The target is a cupin type-2 domain-containing protein from Pseudomonadota, possibly a single domain of it.

Target sequence: MLVGYIHKPKGTGARMHTHPNEQFNFVLKGTLHGSVDGHDFVAPQGTLIYIPADTPHTISATQEEDVIFLAIKDLSHGIIGTAVDGTMDGALYDPGFEPGATKA

Starting nanobody, numbered sequentially along the chain: QVQLQESGGGLVQAGGSLRLSCAASGNISNILFTGWYRQAPGKEREFVAGIILGVIILYADSVKGRFTISRDNAKNTVYLQMNSLKPEDTAVYYCAVQGPTRAGSGKNSEYWGQGTQVTVSS

Co-folded model of the target and the binder:
């Protein structure tokens, strides 16, 4: 299990993608927006978001403020996302999941 | 179909201690998160402490080092031990649980208790 501390600047998002790891996001500050399995969400501070394995999802911050959240996922499948359009998306590691990126 | 019952609130002098309890009953098999929140008059509700997946423990910065969250699996009860209390900790404290939430309005697995008042006098 890997835990990342993610700071997403206001006005940013990510491409819709999947990965084999199930993932939980817990919102620490601000409001996280996004979609999981085609269902849109708005998650203020103190909200846990569950992303099942191999499920299309995206997340974003609003134009007005940054969002900070804790990302929790299993490492048994690596950390490589696949864009919904079939391209390999992102670096080998998502932000906050680089080796040594563990936060208290 | 989850019922939460909070207890342990009250009036205490600054520097004192209280222990809040949150007993869960009903269909509790899908709870992924249990947490404490608080709301002071005229302020928004804020996160205090929580347990994610039964193993990851988080605290708000304002309570870290003073508050301890724990659980008793046999009793399906979560506790908030509050030490070194300050007048700023005065609020109604709420217990909440969350199950699998994919986001999507109206399809939540979120349940809240009624709240218990904590008053810290100076």

All structures and outcomes here were computed, and none was measured experimentally.

The first step gave the nanobody isoleucine in place of Leu32 in CDR1, and threonine for Gln98 and serine for Arg102 in CDR3. The starting design had no reliable docking position, so the old residues had no assignable contacts. Predicted affinity was essentially unchanged. The variant also failed to dock convincingly, and the starting design remained the current lead.

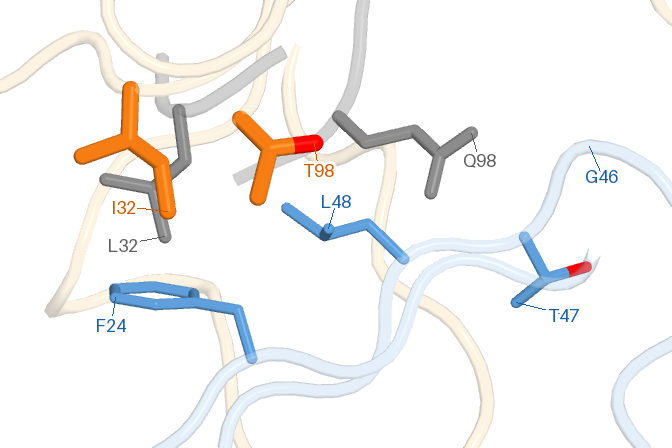
Isoleucine for Leu32 and threonine for Gln98 near target Phe24, Gly46, Thr47 and Leu48, with old side chains gray, new ones orange and target residues blue. Dashes in these pictures mark polar contacts in a single prediction; the text counts only contacts that most of the models share.

Next came leucine in place of Phe33, lysine for Thr101 and histidine for Ala103, all without known partners. The variant ranked level with the lead and was dropped. Leu33 did settle against target Phe26 and Leu48, suggesting a hydrophobic site, but Lys101 only grazed target Tyr50 and Pro52, and His103 found no lasting partner.

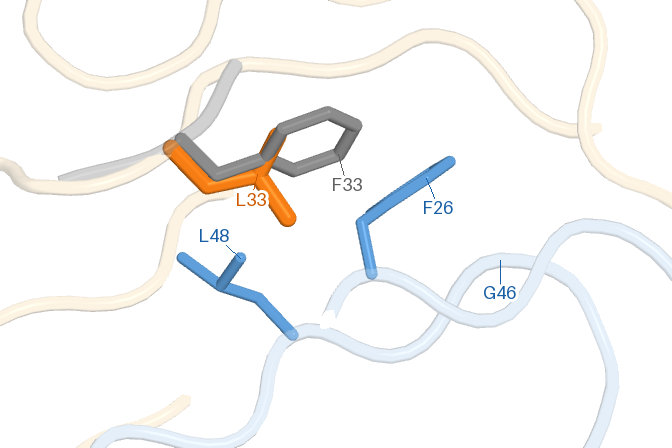
Leucine for Phe33, with target Phe26, Gly46 and Leu48.

Arginine then went in place of Phe33, Gly104 and Ser105, none of which had defined contacts. This was computed to be unfavorable. No credible complex emerged to explain it, though a charge at position 33 would plausibly suit target Phe26 and Leu48 poorly.

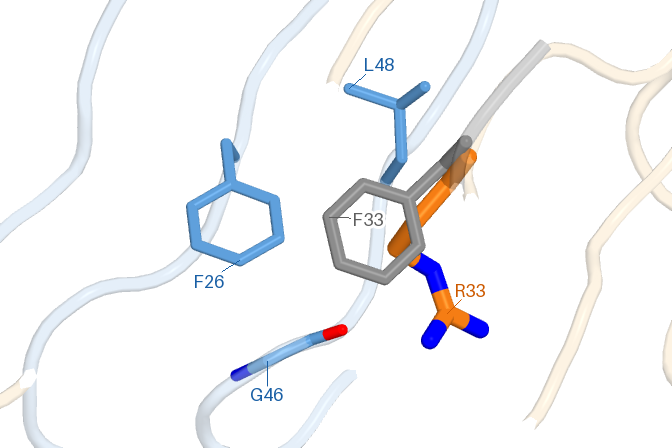
Arginine for Phe33, with target Phe26, Gly46 and Leu48.

Step four put tyrosine in place of Phe33 and, in CDR2, valine for Ile52 and tryptophan for Ile56, again with no earlier contacts to compare. The design ranked lower. Its placement stayed uncertain, leaving the cause unclear.

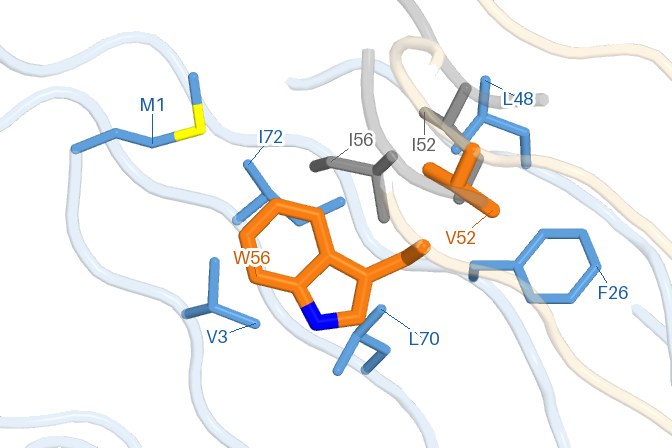
Tryptophan for Ile56 and valine for Ile52, with target Met1, Val3, Phe26, Leu48, Leu70 and Ile72.

Valine in place of both Leu32 and Leu58 was combined with leucine for Asn108, three residues with no established partners. Predicted affinity was far higher, and this became the current lead. In a now well-defined complex, Val32 rested on target Phe24, Val58 on target Phe26 and Leu28, and Leu108 on target Leu48 and Tyr50. The smaller valines may have fitted these strands more easily, while leucine offered a nonpolar surface that asparagine lacked. No single mutation could be credited.

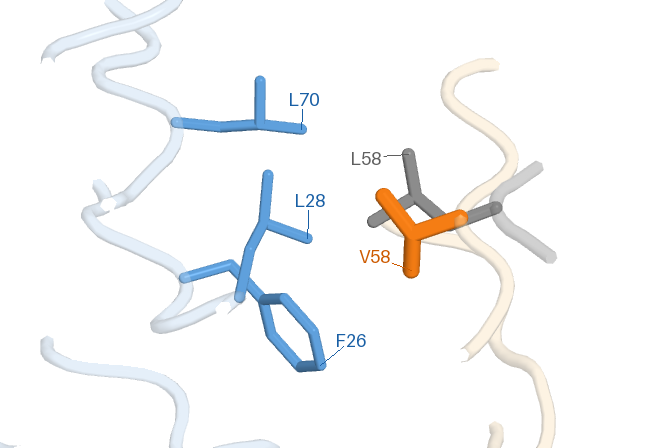
Valine for Leu58, with target Phe26, Leu28 and Leu70.

The sixth step introduced histidine in place of Pro100, aspartate for Ser105 and leucine for Gly106. Pro100 had lain against target Tyr50, while the other two brushed target Tyr50 and Pro52. The computed effect was neutral, and the lead stayed. His100 kept the Tyr50 contact, Asp105 skimmed that ring, and Leu106 met target Pro52, so this part of CDR3 seemed fairly tolerant.

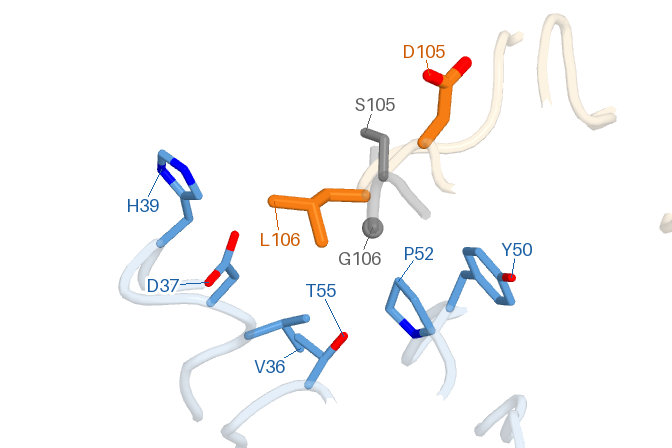
Leucine for Gly106 and aspartate for Ser105, with target Val36, Asp37, His39, Tyr50, Pro52 and Thr55.

In CDR2, threonine went in place of Ile52, tyrosine replaced Leu53 and glutamate replaced Ile56. Ile52 had contacted target Phe26 and Ile72, Leu53 target Phe24, and Ile56 target Met1, Val3 and Ile72. The mutations were predicted to diminish binding sharply. The complex lost its definition, probably because polar and charged groups were costly to bury against such a greasy surface.

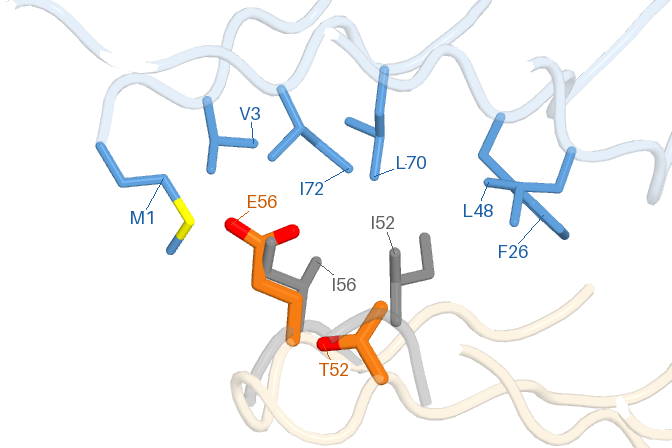
Glutamate for Ile56 and threonine for Ile52, laid onto the earlier design's pose, with target Met1, Val3, Phe26, Leu48, Leu70 and Ile72.

Step eight tried isoleucine in place of Val32, serine for Phe33 and lysine for Leu53. Val32 and Leu53 had shared target Phe24, and Phe33 had covered target Phe26 and Leu48. Predicted affinity was lower. Ile32 and Lys53 kept Phe24 and added target Leu48 and Met1, respectively, but Ser33 hardly reached Leu48, and binder Pro100 left target Tyr50. Losing the aromatic ring may have outweighed the gains, which included a hydrogen bond from binder Gln98 to the backbone of target Gly46.

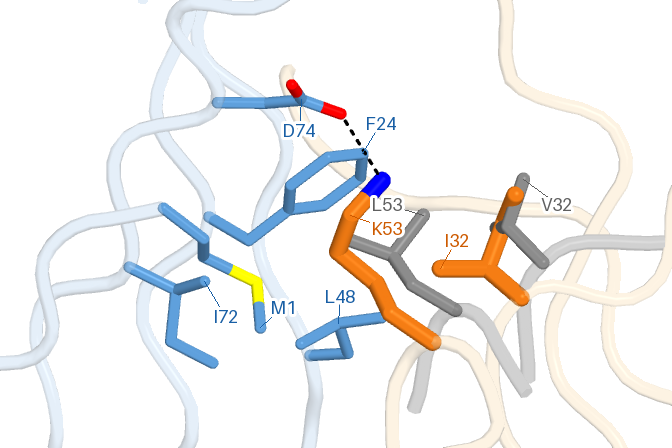
Lysine for Leu53 and isoleucine for Val32, with target Met1, Phe24, Leu48, Ile72 and Asp74.

Methionine in place of Ile52 came with alanine for Ile56 and valine for Gly106. The isoleucines had covered target Met1, Val3, Phe26 and Ile72, while Gly106 had skimmed target Tyr50 and Pro52. This variant ranked far lower. Met52 added target Leu48, and Val106 reached target Val36, His39 and Pro52, yet Ala56 retained only a faint touch on Ile72. Alanine was probably too short to fill the isoleucine's space.

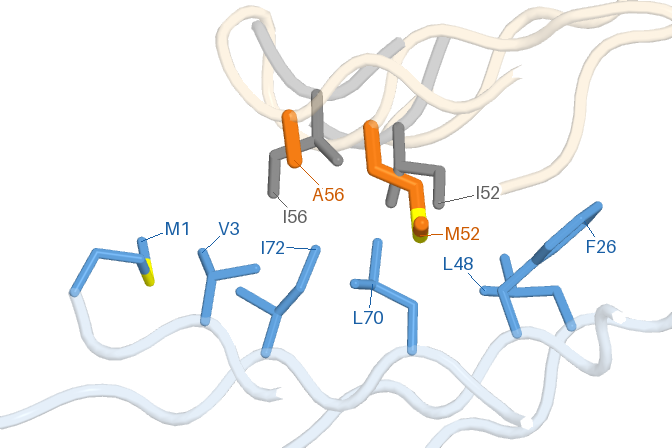
Methionine for Ile52 and alanine for Ile56, with target Met1, Val3, Phe26, Leu48, Leu70 and Ile72.

The tenth step placed leucine at Pro100, which had sat on target Tyr50, and arginine at Gly104, which had grazed target Pro52. The pair was computed to be favorable and was carried into the current lead. Leu100 spanned target Phe24 and Tyr50, while Arg104 stayed peripheral and binder Ile56 lost target Val3. Leucine's reach across two aromatic rings was a plausible reason, although it was not tested alone.

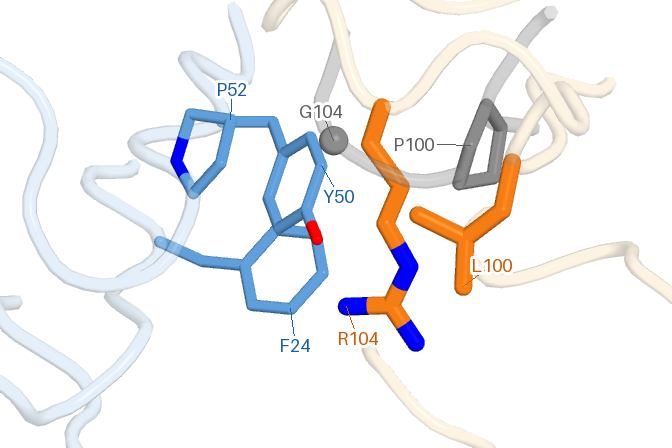
Leucine for Pro100 and arginine for Gly104, with target Phe24, Tyr50 and Pro52.

Arginine in place of Ala103, serine for Gly106 and methionine for Leu108 followed. Ala103 had lacked a stable partner, Gly106 had brushed target Tyr50 and Pro52, and Leu108 had pressed on target Leu48 and Tyr50. The set was predicted to boost binding and became the current lead. Ser106 nestled against target Val36 and Pro52, Met108 kept leucine's partners, and Arg103 made no consistent contact. A closer fit at 106 or methionine's flexibility may have helped.

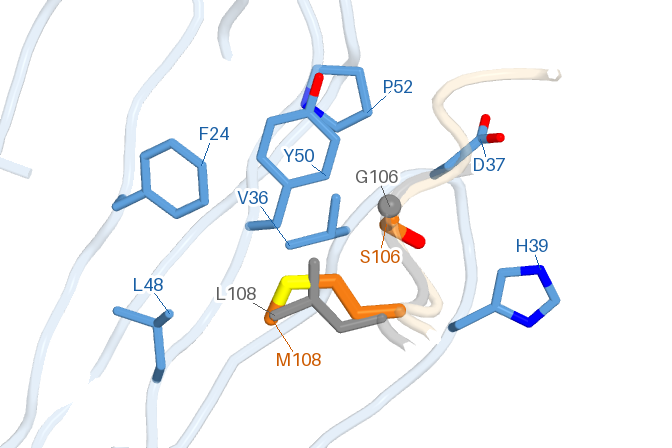
Methionine for Leu108 and serine for Gly106, with target Phe24, Val36, Asp37, His39, Leu48, Tyr50 and Pro52.

Step twelve used tyrosine in place of both Ile52 and Met108, with phenylalanine for Ile56. The isoleucines had touched target Met1, Phe26 and Ile72, and the methionine target Leu48 and Tyr50. Predicted affinity was much lower. No dependable docking position survived, suggesting that the rigid rings crowded sites suited to aliphatic chains.

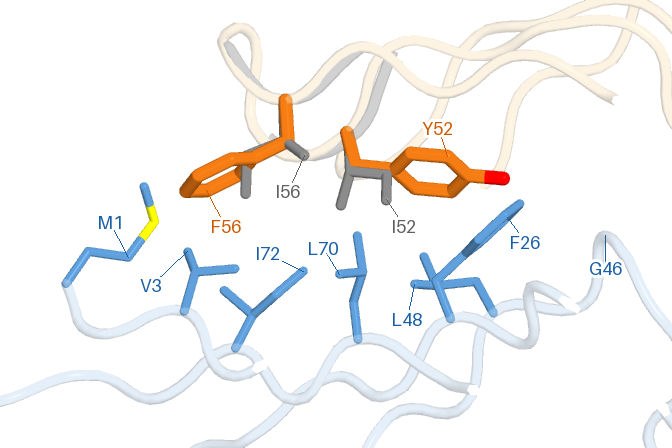
Phenylalanine for Ile56 and tyrosine for Ile52, laid onto the earlier design's pose, with target Met1, Val3, Phe26, Gly46, Leu48, Leu70 and Ile72.

Proline in place of Leu53 was joined by leucine for Ile56 and arginine for Ser105. Leu53 had rested on target Phe24 and Ile56 on target Met1 and Ile72, while Ser105 had grazed target Tyr50 and Pro52. The combination was computed to be strongly unfavorable. The nanobody shifted, leaving Pro53 without a steady partner, Leu56 just reaching target Leu70 and Ile72, and Arg105 skimming target Thr55. Binder Val32 and Ile52 also lost their packing, perhaps because proline distorted CDR2.

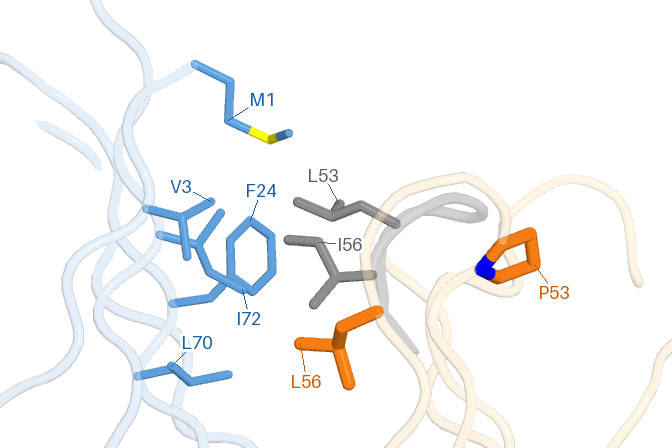
Leucine for Ile56 and proline for Leu53, with target Met1, Val3, Phe24, Leu70 and Ile72.

Valine then went in place of Ile56, which had contacted target Met1 and Ile72, and of Gln98, which had brushed target Leu48. The design ranked lower. Val98 kept that light touch, but Val56 held only Ile72, with binder Val55 picking up Met1. The shorter chain at 56 probably filled its site less well, and a new salt bridge from binder Arg103 to target Glu22 did not compensate.

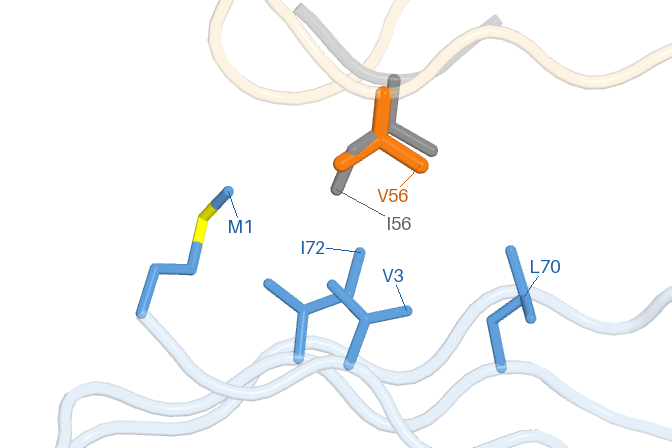
Valine for Ile56, with target Met1, Val3, Leu70 and Ile72.

Step fifteen restored leucine in place of Val58, which had lain on target Phe26 and Leu28, and put threonine at Ser105, which had skimmed target Tyr50 and Pro52. This was predicted to diminish binding. Leu58 added target Leu70, Thr105 behaved like serine, and binder Arg103 bonded to target Glu22 and Tyr50. These gains did not explain the decline, though the result was consistent with position 58 preferring the smaller valine.

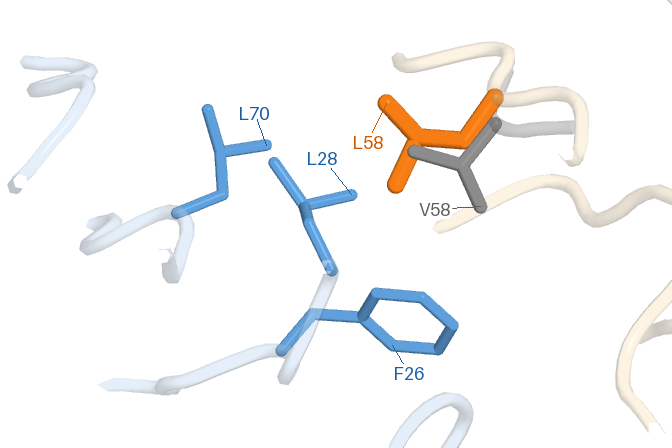
Leucine for Val58, with target Phe26, Leu28 and Leu70.

Threonine in place of Gln98 was combined with a return to glycine at Arg104 and Ser106. Gln98 had lightly touched target Leu48, Arg104 had brushed target Tyr50 and Pro52, and Ser106 had fitted against target Val36 and Pro52. Predicted affinity was lower. Gly104 made a backbone hydrogen bond to Tyr50, but Thr98 had no stable partner, Gly106 lost Val36, and binder Phe33 lost Leu48. Thinner packing and a floppier loop were possible causes.

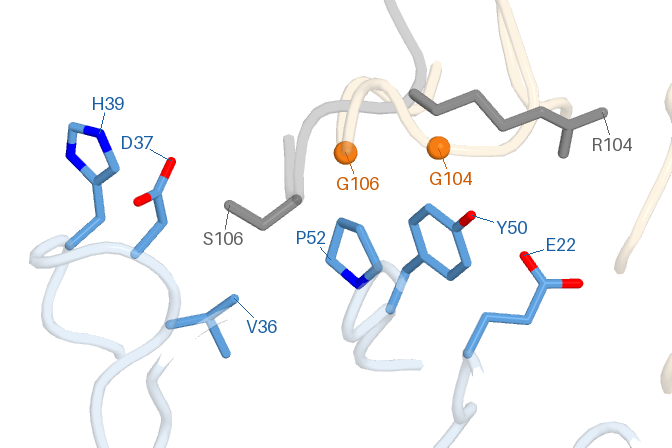
Glycine for Ser106 and Arg104, with target Glu22, Val36, Asp37, His39, Tyr50 and Pro52.

The best design was the lead from step eleven, which ranked far higher than the start and had a confidently predicted interface. It carried Val32, Val58, Leu100, Arg103, Arg104, Ser106 and Met108.

Its sequence: QVQLQESGGGLVQAGGSLRLSCAASGNISNIVFTGWYRQAPGKEREFVAGIILGVIIVYADSVKGRFTISRDNAKNTVYLQMNSLKPEDTAVYYCAVQGLTRRRSSKMSEYWGQGTQVTVSS

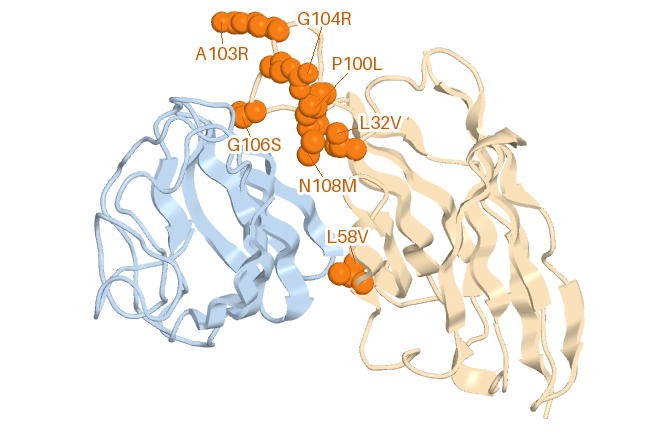
The whole final complex, with the target pale blue, the binder pale orange and side chains that differ from the start as orange spheres.

The predictions favored closely fitted nonpolar side chains on the target's hydrophobic strands. Binder Val32, Leu53 and Leu100 gathered on target Phe24, and binder Phe33 covered target Phe26 and Leu48. In CDR2, the branched Ile52, Ile56 and Val58 lay across target Met1, Phe26, Leu28 and Ile72. In CDR3, Met108 or a leucine suited target Leu48 and Tyr50, while the small Ser106 met target Val36 and Pro52, and Lys107 rested on target His39. The framework contributed Phe47 against target Phe26 and Gly46, and a hydrogen bond from Tyr37 to the Gly46 backbone.

The predictions argued against polar or charged residues at binder positions 33, 52, 53 and 56, aromatic rings at 52 and 56, shortening Ile56, and proline at 53, although each was tested alongside other mutations. Charge was better tolerated at the CDR3 edge, at positions 103 and 104, but extra contacts there did not make up for a poorer hydrophobic fit.